Designing a minibinder against Cas2

Target, the CRISPR-associated endoribonuclease Cas2 from a Saprospiraceae bacterium: MMNYFVSYDISSDRLRNRAAKTLLRLGCRRVQKSVFFAADYTPKELARLKDELHRLLYDHSEPTDSVLCIPVPRNHLPEVVWIGENEAYHQALQKEYSWLA

Starting binder, 89 residues: SIEKALEKAKEIIKEYNPEKVTVVLPDGEIEIDAGNEADLDEAMERAAESLRKGKDDDVVYFNFEVDGKEYTIKVVVKDNGKARLTLSS

Predicted starting complex, target first:
């Protein structure tokens, strides 16, 4: 498993909203206007995210549109520096509860 | 077990009491009225069936909103027949 920051730079408002909805639907949490956090992603989760975003951008994007997925190992998460006033974004980076069943 | 994880997922959803839940399966998604017990039970069974047919690391998401806050329950199948459930917001 791996953590990712998913950052997009997309010109179209419509496409940008669809990217955000896709990321939320696939278990990512918003940590900035155009940056999401994918916690403990499996290889299958990453593959699905890449496939859905690729299809989203395929026919309707500009040449300068992009999505960047930055891996962050769990032991490096405490070193991530977050600066801001939006506590919902800050908590989205930090909050998770899990059970093994 | 997958069944225990989905039982826990159902328990969490009922505790939060959202209006709707979106269930994201490996091969599609469905939206259900969380207050309809039969629909919720059917969704849990569909998730269980999907995870039983899948290979290791198959995932189901349960997305819902309560009081403007968005929540996700993620259920991941592990190698030893166990499943991991996470709740994030």
């Amino acid at each position: 498993m791996m953590n990712y920051f998913v950052s997009y730079d997309i010109s179209s408002d419509r496409l940008r909203n669809r990217a955000a909805k896709t990321l939320l639907r696939l278990g990512c949490r918003r940590v900035q206007k155009s940056v999401f956090f994918a916690a403990d992603y499996t290889p299958k989760e990453l593959a699905r995210l890449k496939d859905e975003l690729h299809r989203l951008l395929y026919d309707h994007s500009e040449p300068t549109d992009s999505v960047l997925c930055i891996p962050v190992p769990r032991n490096h998460l405490p070193e991530v520096v977050w600066i801001g006033e939006n506590e919902a974004y800050h908590q989205a980076l930090q909050k998770e509860y899990s059970w093994l069943a | 077990s997958i069944e225990k994880a989905l039982e826990k997922a159902k328990e969490i959803i009922k505790e939060y009491n959202p209006e709707k839940v979106t269930v994201v399966l490996p091969d599609g998604e469905i939206e259900i009225d969380a207050g309809n017990e039969a629909d919720l039970d059917e969704a849990m069974e569909r998730a269980a069936e999907s995870l039983r047919k899948g290979k290791d690391d198959d995932v189901v998401y349960f997305n819902f909103e309560v009081d403007g806050k968005e929540y996700t329950i993620k259920v991941v199948v592990k190698d030893n027949g166990k499943a991991r459930l996470t709740l994030s917001s």

The site spanned the target's R25 to R29, its A39 to R48, and its C-terminal strand, E96 to A101. The starting binder laid its sheet across the first two stretches and paired its fifth strand with the third. All structures and binding changes here were predicted by computer, not observed. Each variant was built on, and compared with, the best design so far, the incumbent.

1. The E29S+V59A+V76F mutant looked like a large step backward in predicted binding. Binder E29 had formed a salt bridge with target R25, V59 had rested against target E45, and V76 had grazed target M1 and T42. No reliable binding mode emerged, so the cause could not be singled out.

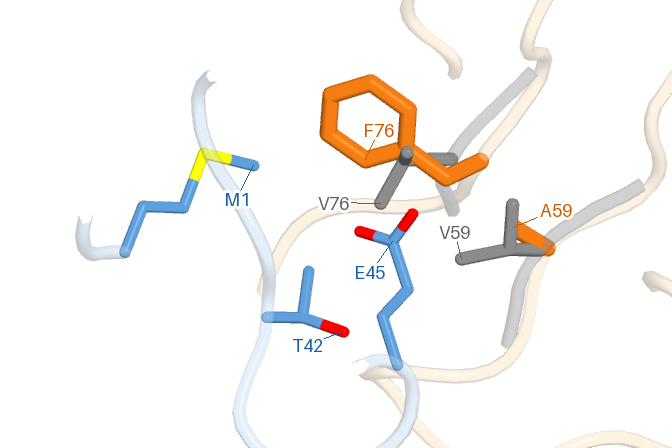
V59A+V76F overlaid on the incumbent's pose near target M1, T42 and E45, with old side chains gray, new ones orange and target residues blue. Dashes in these pictures mark polar contacts in a single prediction; the discussion ignores those that don't recur across predictions.

2. Once K74R+K82L+L87T was made, the predicted interaction was undermined. In strand 4, R74 kept the salt bridge with target E45 but lost the hydrogen bond to target A39's backbone. In strand 5, L82 only brushed the target, and T87 gave up backbone pairing with target Y97 as the binder shifted.

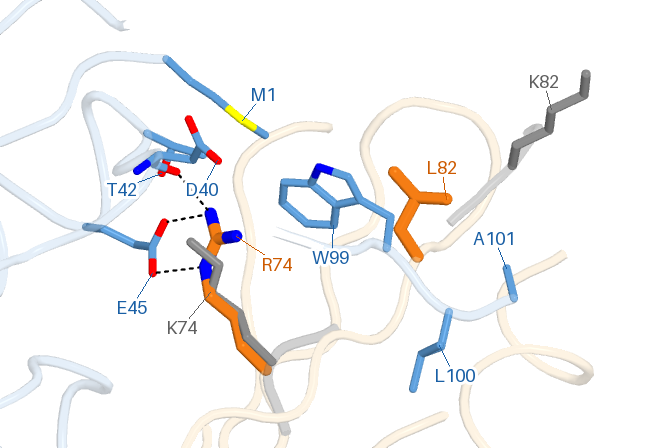
K74R+K82L near target D40, E45, L100 and A101.

3. With V24I+K55P+K82L+A83V in place, the binder roughly matched the incumbent in the model. I24 still leaned on target R25, and V83 still paired with target A101 through its backbone. P55 and L82 made less contact than the lysines had, while gains and losses elsewhere may have cancelled.

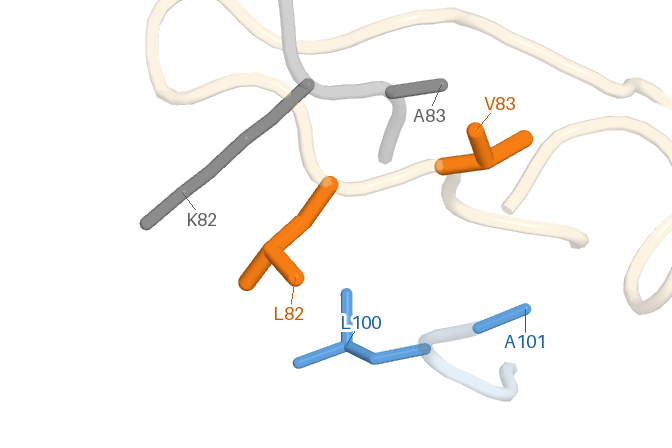
A83V+K82L beside target L100 and A101.

4. With D56E+K78M, the binder's predicted hold tightened, and this variant became the incumbent. Loop residue E56 kept the backbone hydrogen bond to target K44, M78 merely skimmed target L100, and binder T86 settled against target K95. These small changes did not clearly explain the gain.

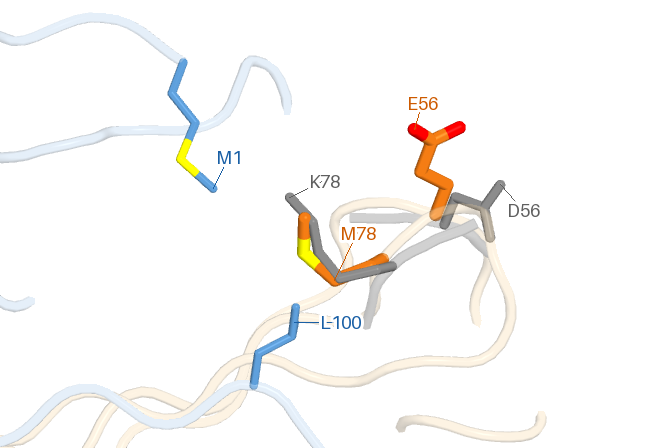
K78M+D56E, with target M1 and L100.

5. The K82A+R84M+T86D mutant looked like a wash in the prediction. Along strand 5, D86 gained a salt bridge with target K95 and a hydrogen bond to target S98, but sat near the like-charged target D40. A82 lost most contact with target L100 and A101, and M84 stayed as marginal as the arginine.

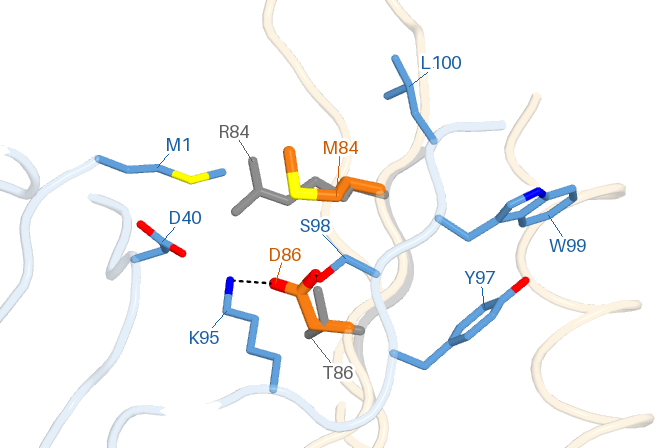
T86D+R84M near target D40, K95, S98 and L100.

6. Once Y61L+K74R was made, the modelled interaction weakened. Binder Y61, in strand 3, had covered target L26, G27 and E45, hydrogen bonding to both E45 and the L26 backbone. Leucine, shorter and without a hydroxyl, only touched L26. R74 kept its polar contacts but no longer lay against E45.

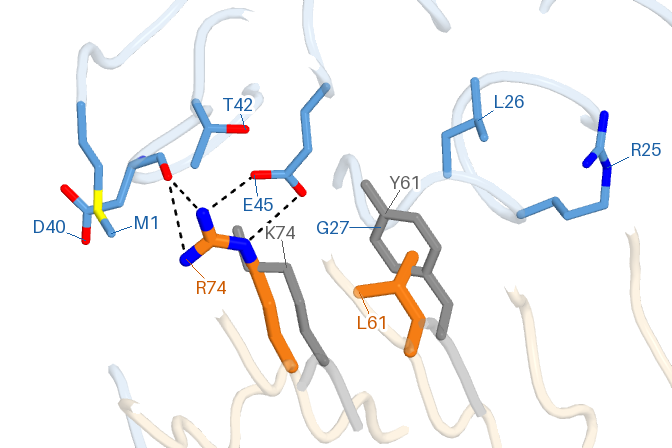
K74R+Y61L near target L26, G27, D40 and E45.

7. With Y61E+K74Q+R84K+L85R in place, the binder was predicted to fall far short of the incumbent. It found no dependable placement. Removing K74's positive charge and adding a negative one at 61 plausibly repelled target E45, though binder L85, which had nestled against target Y97, also became charged.

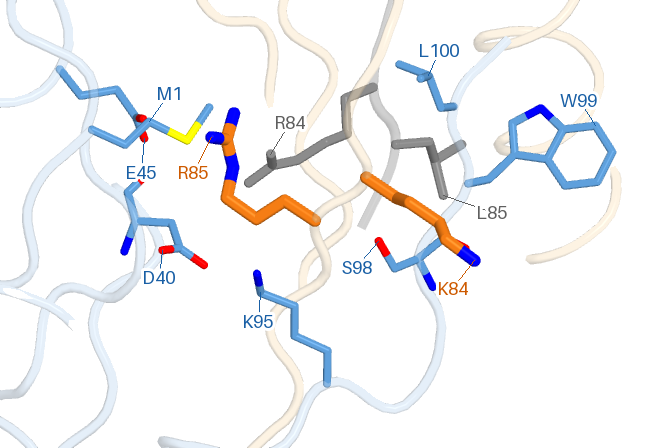
L85R+R84K overlaid on the incumbent's pose near target S98, W99 and L100.

8. With S1E+K82R, the predicted hold was essentially unchanged. Binder E1 paired with target A101 through its backbone, as serine had, and R82 rested on target L100 and A101, as lysine had.

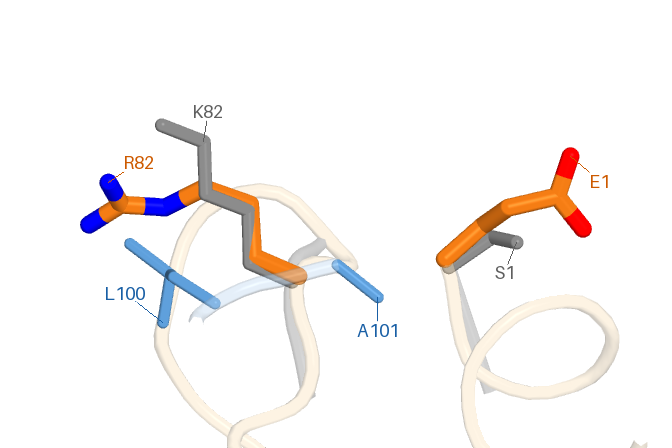
K82R+S1E beside target L100 and A101.

9. The Y16K+V76L+R84L mutant looked like an improvement in the model and became the incumbent. In the binder's helix, K16 replaced a hydrogen bond to target E96 with a salt bridge, although binder K69 and S89 lost their links to that glutamate. L76 and L84 turned glancing contacts into proper packing against target T42 and L100, respectively, probably burying more nonpolar surface.

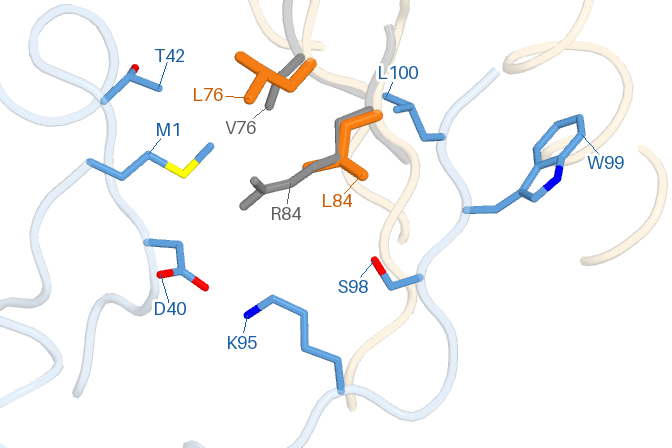
R84L+V76L near target T42, W99 and L100.

10. Once V59A+L76Q+L87V was made, the predicted interaction was severely undermined. The model could not place the binder with confidence. Each substitution shrank a nonpolar side chain or made it polar: binder V59 had sat against target E45, L76 against target T42, and L87 against target E96 and Y97.

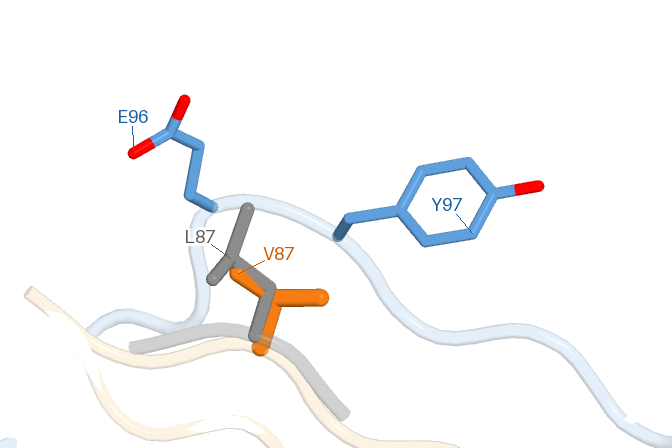
L87V overlaid on the incumbent's pose beside target E96 and Y97.

11. With Y61F+K69R+A83L in place, the binder badly underperformed the incumbent in the prediction. No trustworthy complex formed. Phenylalanine lacks the hydroxyl that could hydrogen bond to target E45 and the L26 backbone, a likely cost. Binder K69 had made no lasting contact, but extra bulk at 83, which had paired with target A101, may also have mattered.

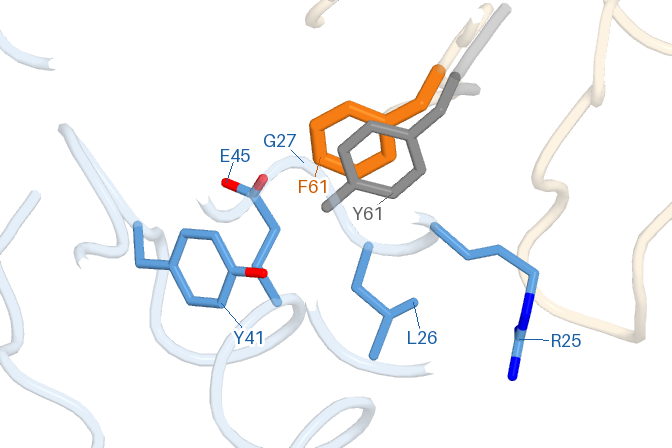
Y61F near target L26, G27 and E45.

12. With D57V+D58E+N63A, the predicted hold loosened greatly. In strand 3, E58 kept the salt bridge with target K44, but V57 largely withdrew from target T42 and K44. A63 touched target R25 without asparagine's hydrogen bond to its backbone. Binder Y61 also lost its bond to target L26, and E56 its bond to K44, suggesting a wider disturbance.

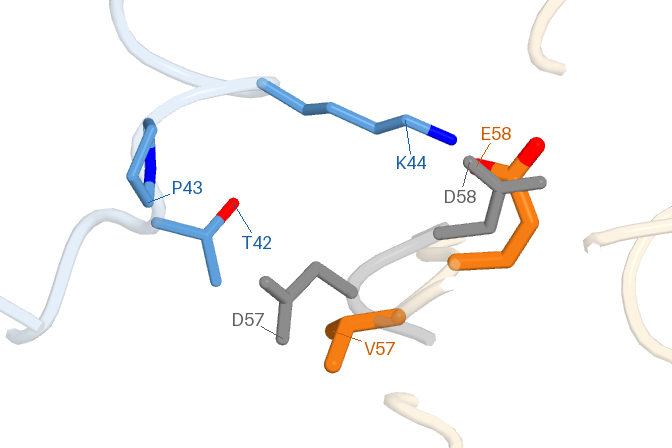
D57V+D58E beside target T42, P43 and K44.

13. The L76A+K82D mutant looked like a step backward in predicted binding. Binder A76 no longer reached target T42, while D82 still touched target L100. The lost leucine packing was the likelier cause, though the charge reversal could have contributed.

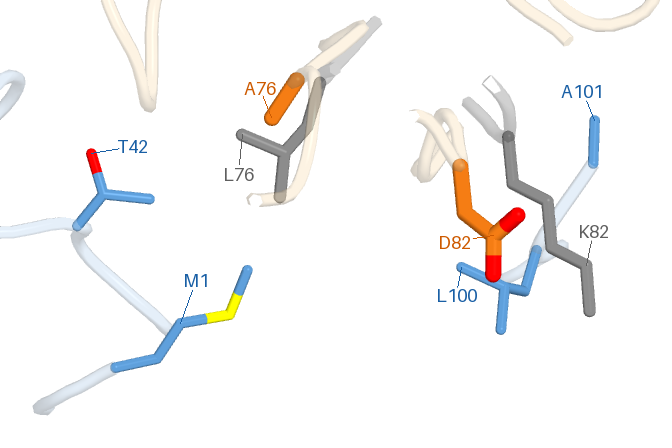
K82D+L76A near target T42, L100 and A101.

14. Once Y71N+K74H+K82R+L87Q was made, the computed interaction deteriorated sharply. The binder's position became uncertain. Mostly uncharged histidine was a poor stand-in for K74 opposite target E45, and glutamine put a polar group where L87 had lain against target E96 and Y97. Binder Y71 had only brushed E96, and K82R had been tolerated in variant 8.

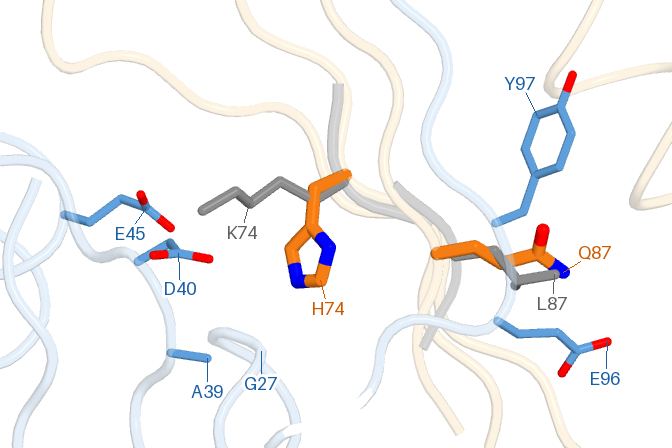
L87Q+K74H overlaid on the incumbent's pose near target D40, E45, E96 and Y97.

15. With Y61I+E70A+K74L+L87I in place, the binder was predicted to trail the incumbent by a wide margin. Again no convincing arrangement appeared. Nonpolar side chains at 61 and 74 could not supply the hydrogen bond and salt bridge to target E45. Binder L87 also changed shape beside target Y97, while E70 had made only faint contact.

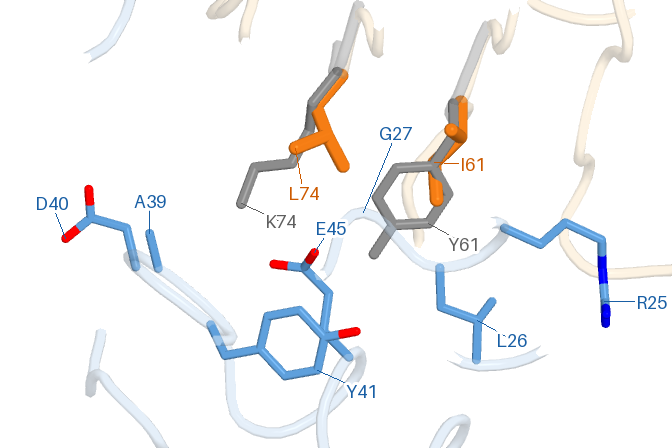
Y61I+K74L overlaid on the incumbent's pose near target L26, D40 and E45.

16. With T22L+L25M+D57G, the predicted hold tightened, giving a new incumbent. In strand 1, L22 reached target R25, whose long aliphatic stem suits a nonpolar neighbor, and M25 kept the backbone hydrogen bond to target R48. G57 gave up most contact with target T42 and K44, so that packing was apparently dispensable.

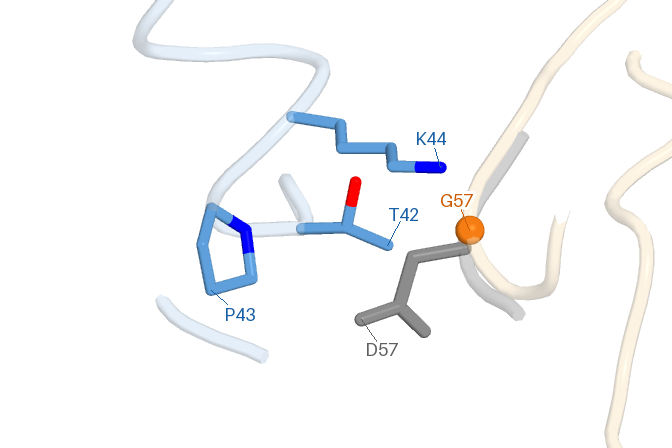
D57G beside target T42, P43 and K44.

17. The K4E+K55E+E70L+T86D mutant looked like an improvement in the model and took over as incumbent. Binder E55 swapped a like charge near target K44 for a salt bridge, and E4 settled against target W99. L70 went from grazing target L24 and R29 to packing against both, with a backbone hydrogen bond to R29. D86 engaged target K95 and S98, as in the neutral variant 5, so it could not claim the gain by itself.

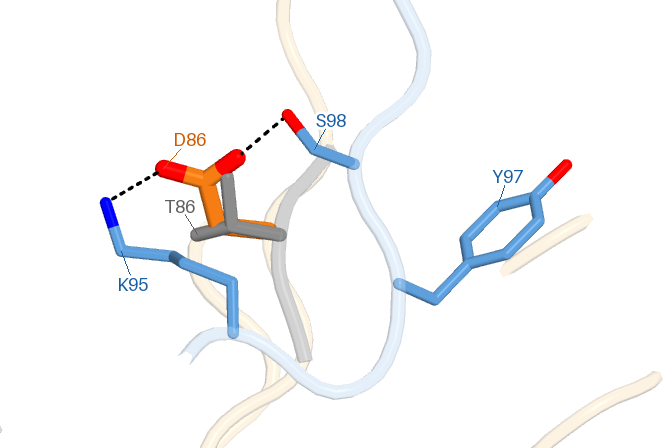
T86D near target K95, Y97 and S98.

18. Once K69R+K82L was made, the predicted interaction stayed about as in the incumbent. Binder R69 only just reached target Q91, and L82 took over lysine's contact with target L100.

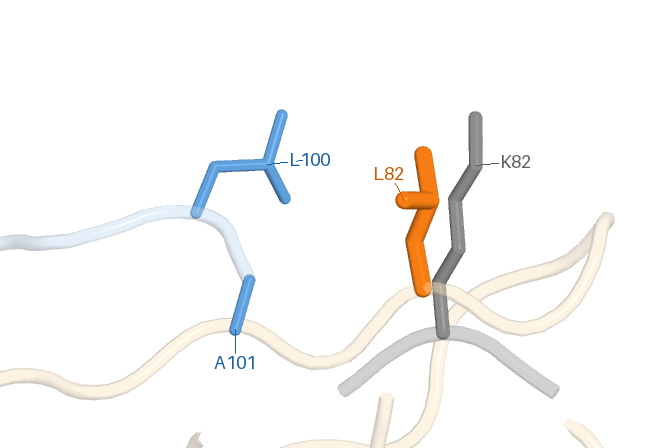
K82L beside target L100 and A101.

The best design overall was variant 17, which carried the substitutions from variants 4, 9 and 16 along with its own. It was predicted to bind far better than the start, with a confidently modelled interface.

Final binder: SIEEALEKAKEIIKEKNPEKVLVVMPDGEIEIDAGNEADLDEAMERAAESLRKGEEGDVVYFNFEVDGKLYTIKVLVMDNGKALLDLSS

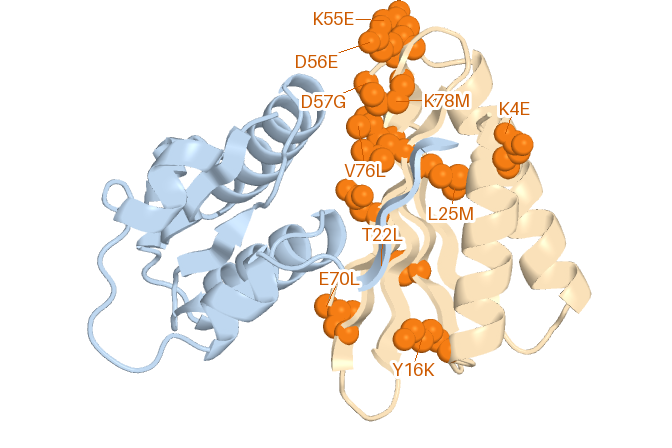
The final complex, with the target pale blue, the binder pale orange and side chains that differ from the start as orange spheres.

For this target, the predictions favored a core of binder Y61 and K74 around target E45. Tyrosine offered both a ring and a hydroxyl, and lysine a positive charge that also reached the target's D40 backbone. They also favored keeping strand 5 paired with the target's C-terminal strand, with leucines at 85 and 87 against target Y97. Every variant that replaced Y61, K74 or L87 fared worse, even with close relatives, as did those replacing V59, N63, E29 or L85. Each carried other substitutions too, so individual blame remains an inference.

Around that core, the predictions favored leucines at binder 22, 70, 76 and 84, facing target R25, L24, T42 and L100, respectively. They favored complementary charges as well: acids at binder 55 and 58 for target K44, at 29 for target R25 and at 86 for target K95, and lysine at 16 for target E96. Binder position 82 accepted several side chains. The changes to avoid, on these predictions, were stripping polar partners from target E45, shrinking nonpolar contacts such as V59 and L76, and disturbing the paired strand at L87.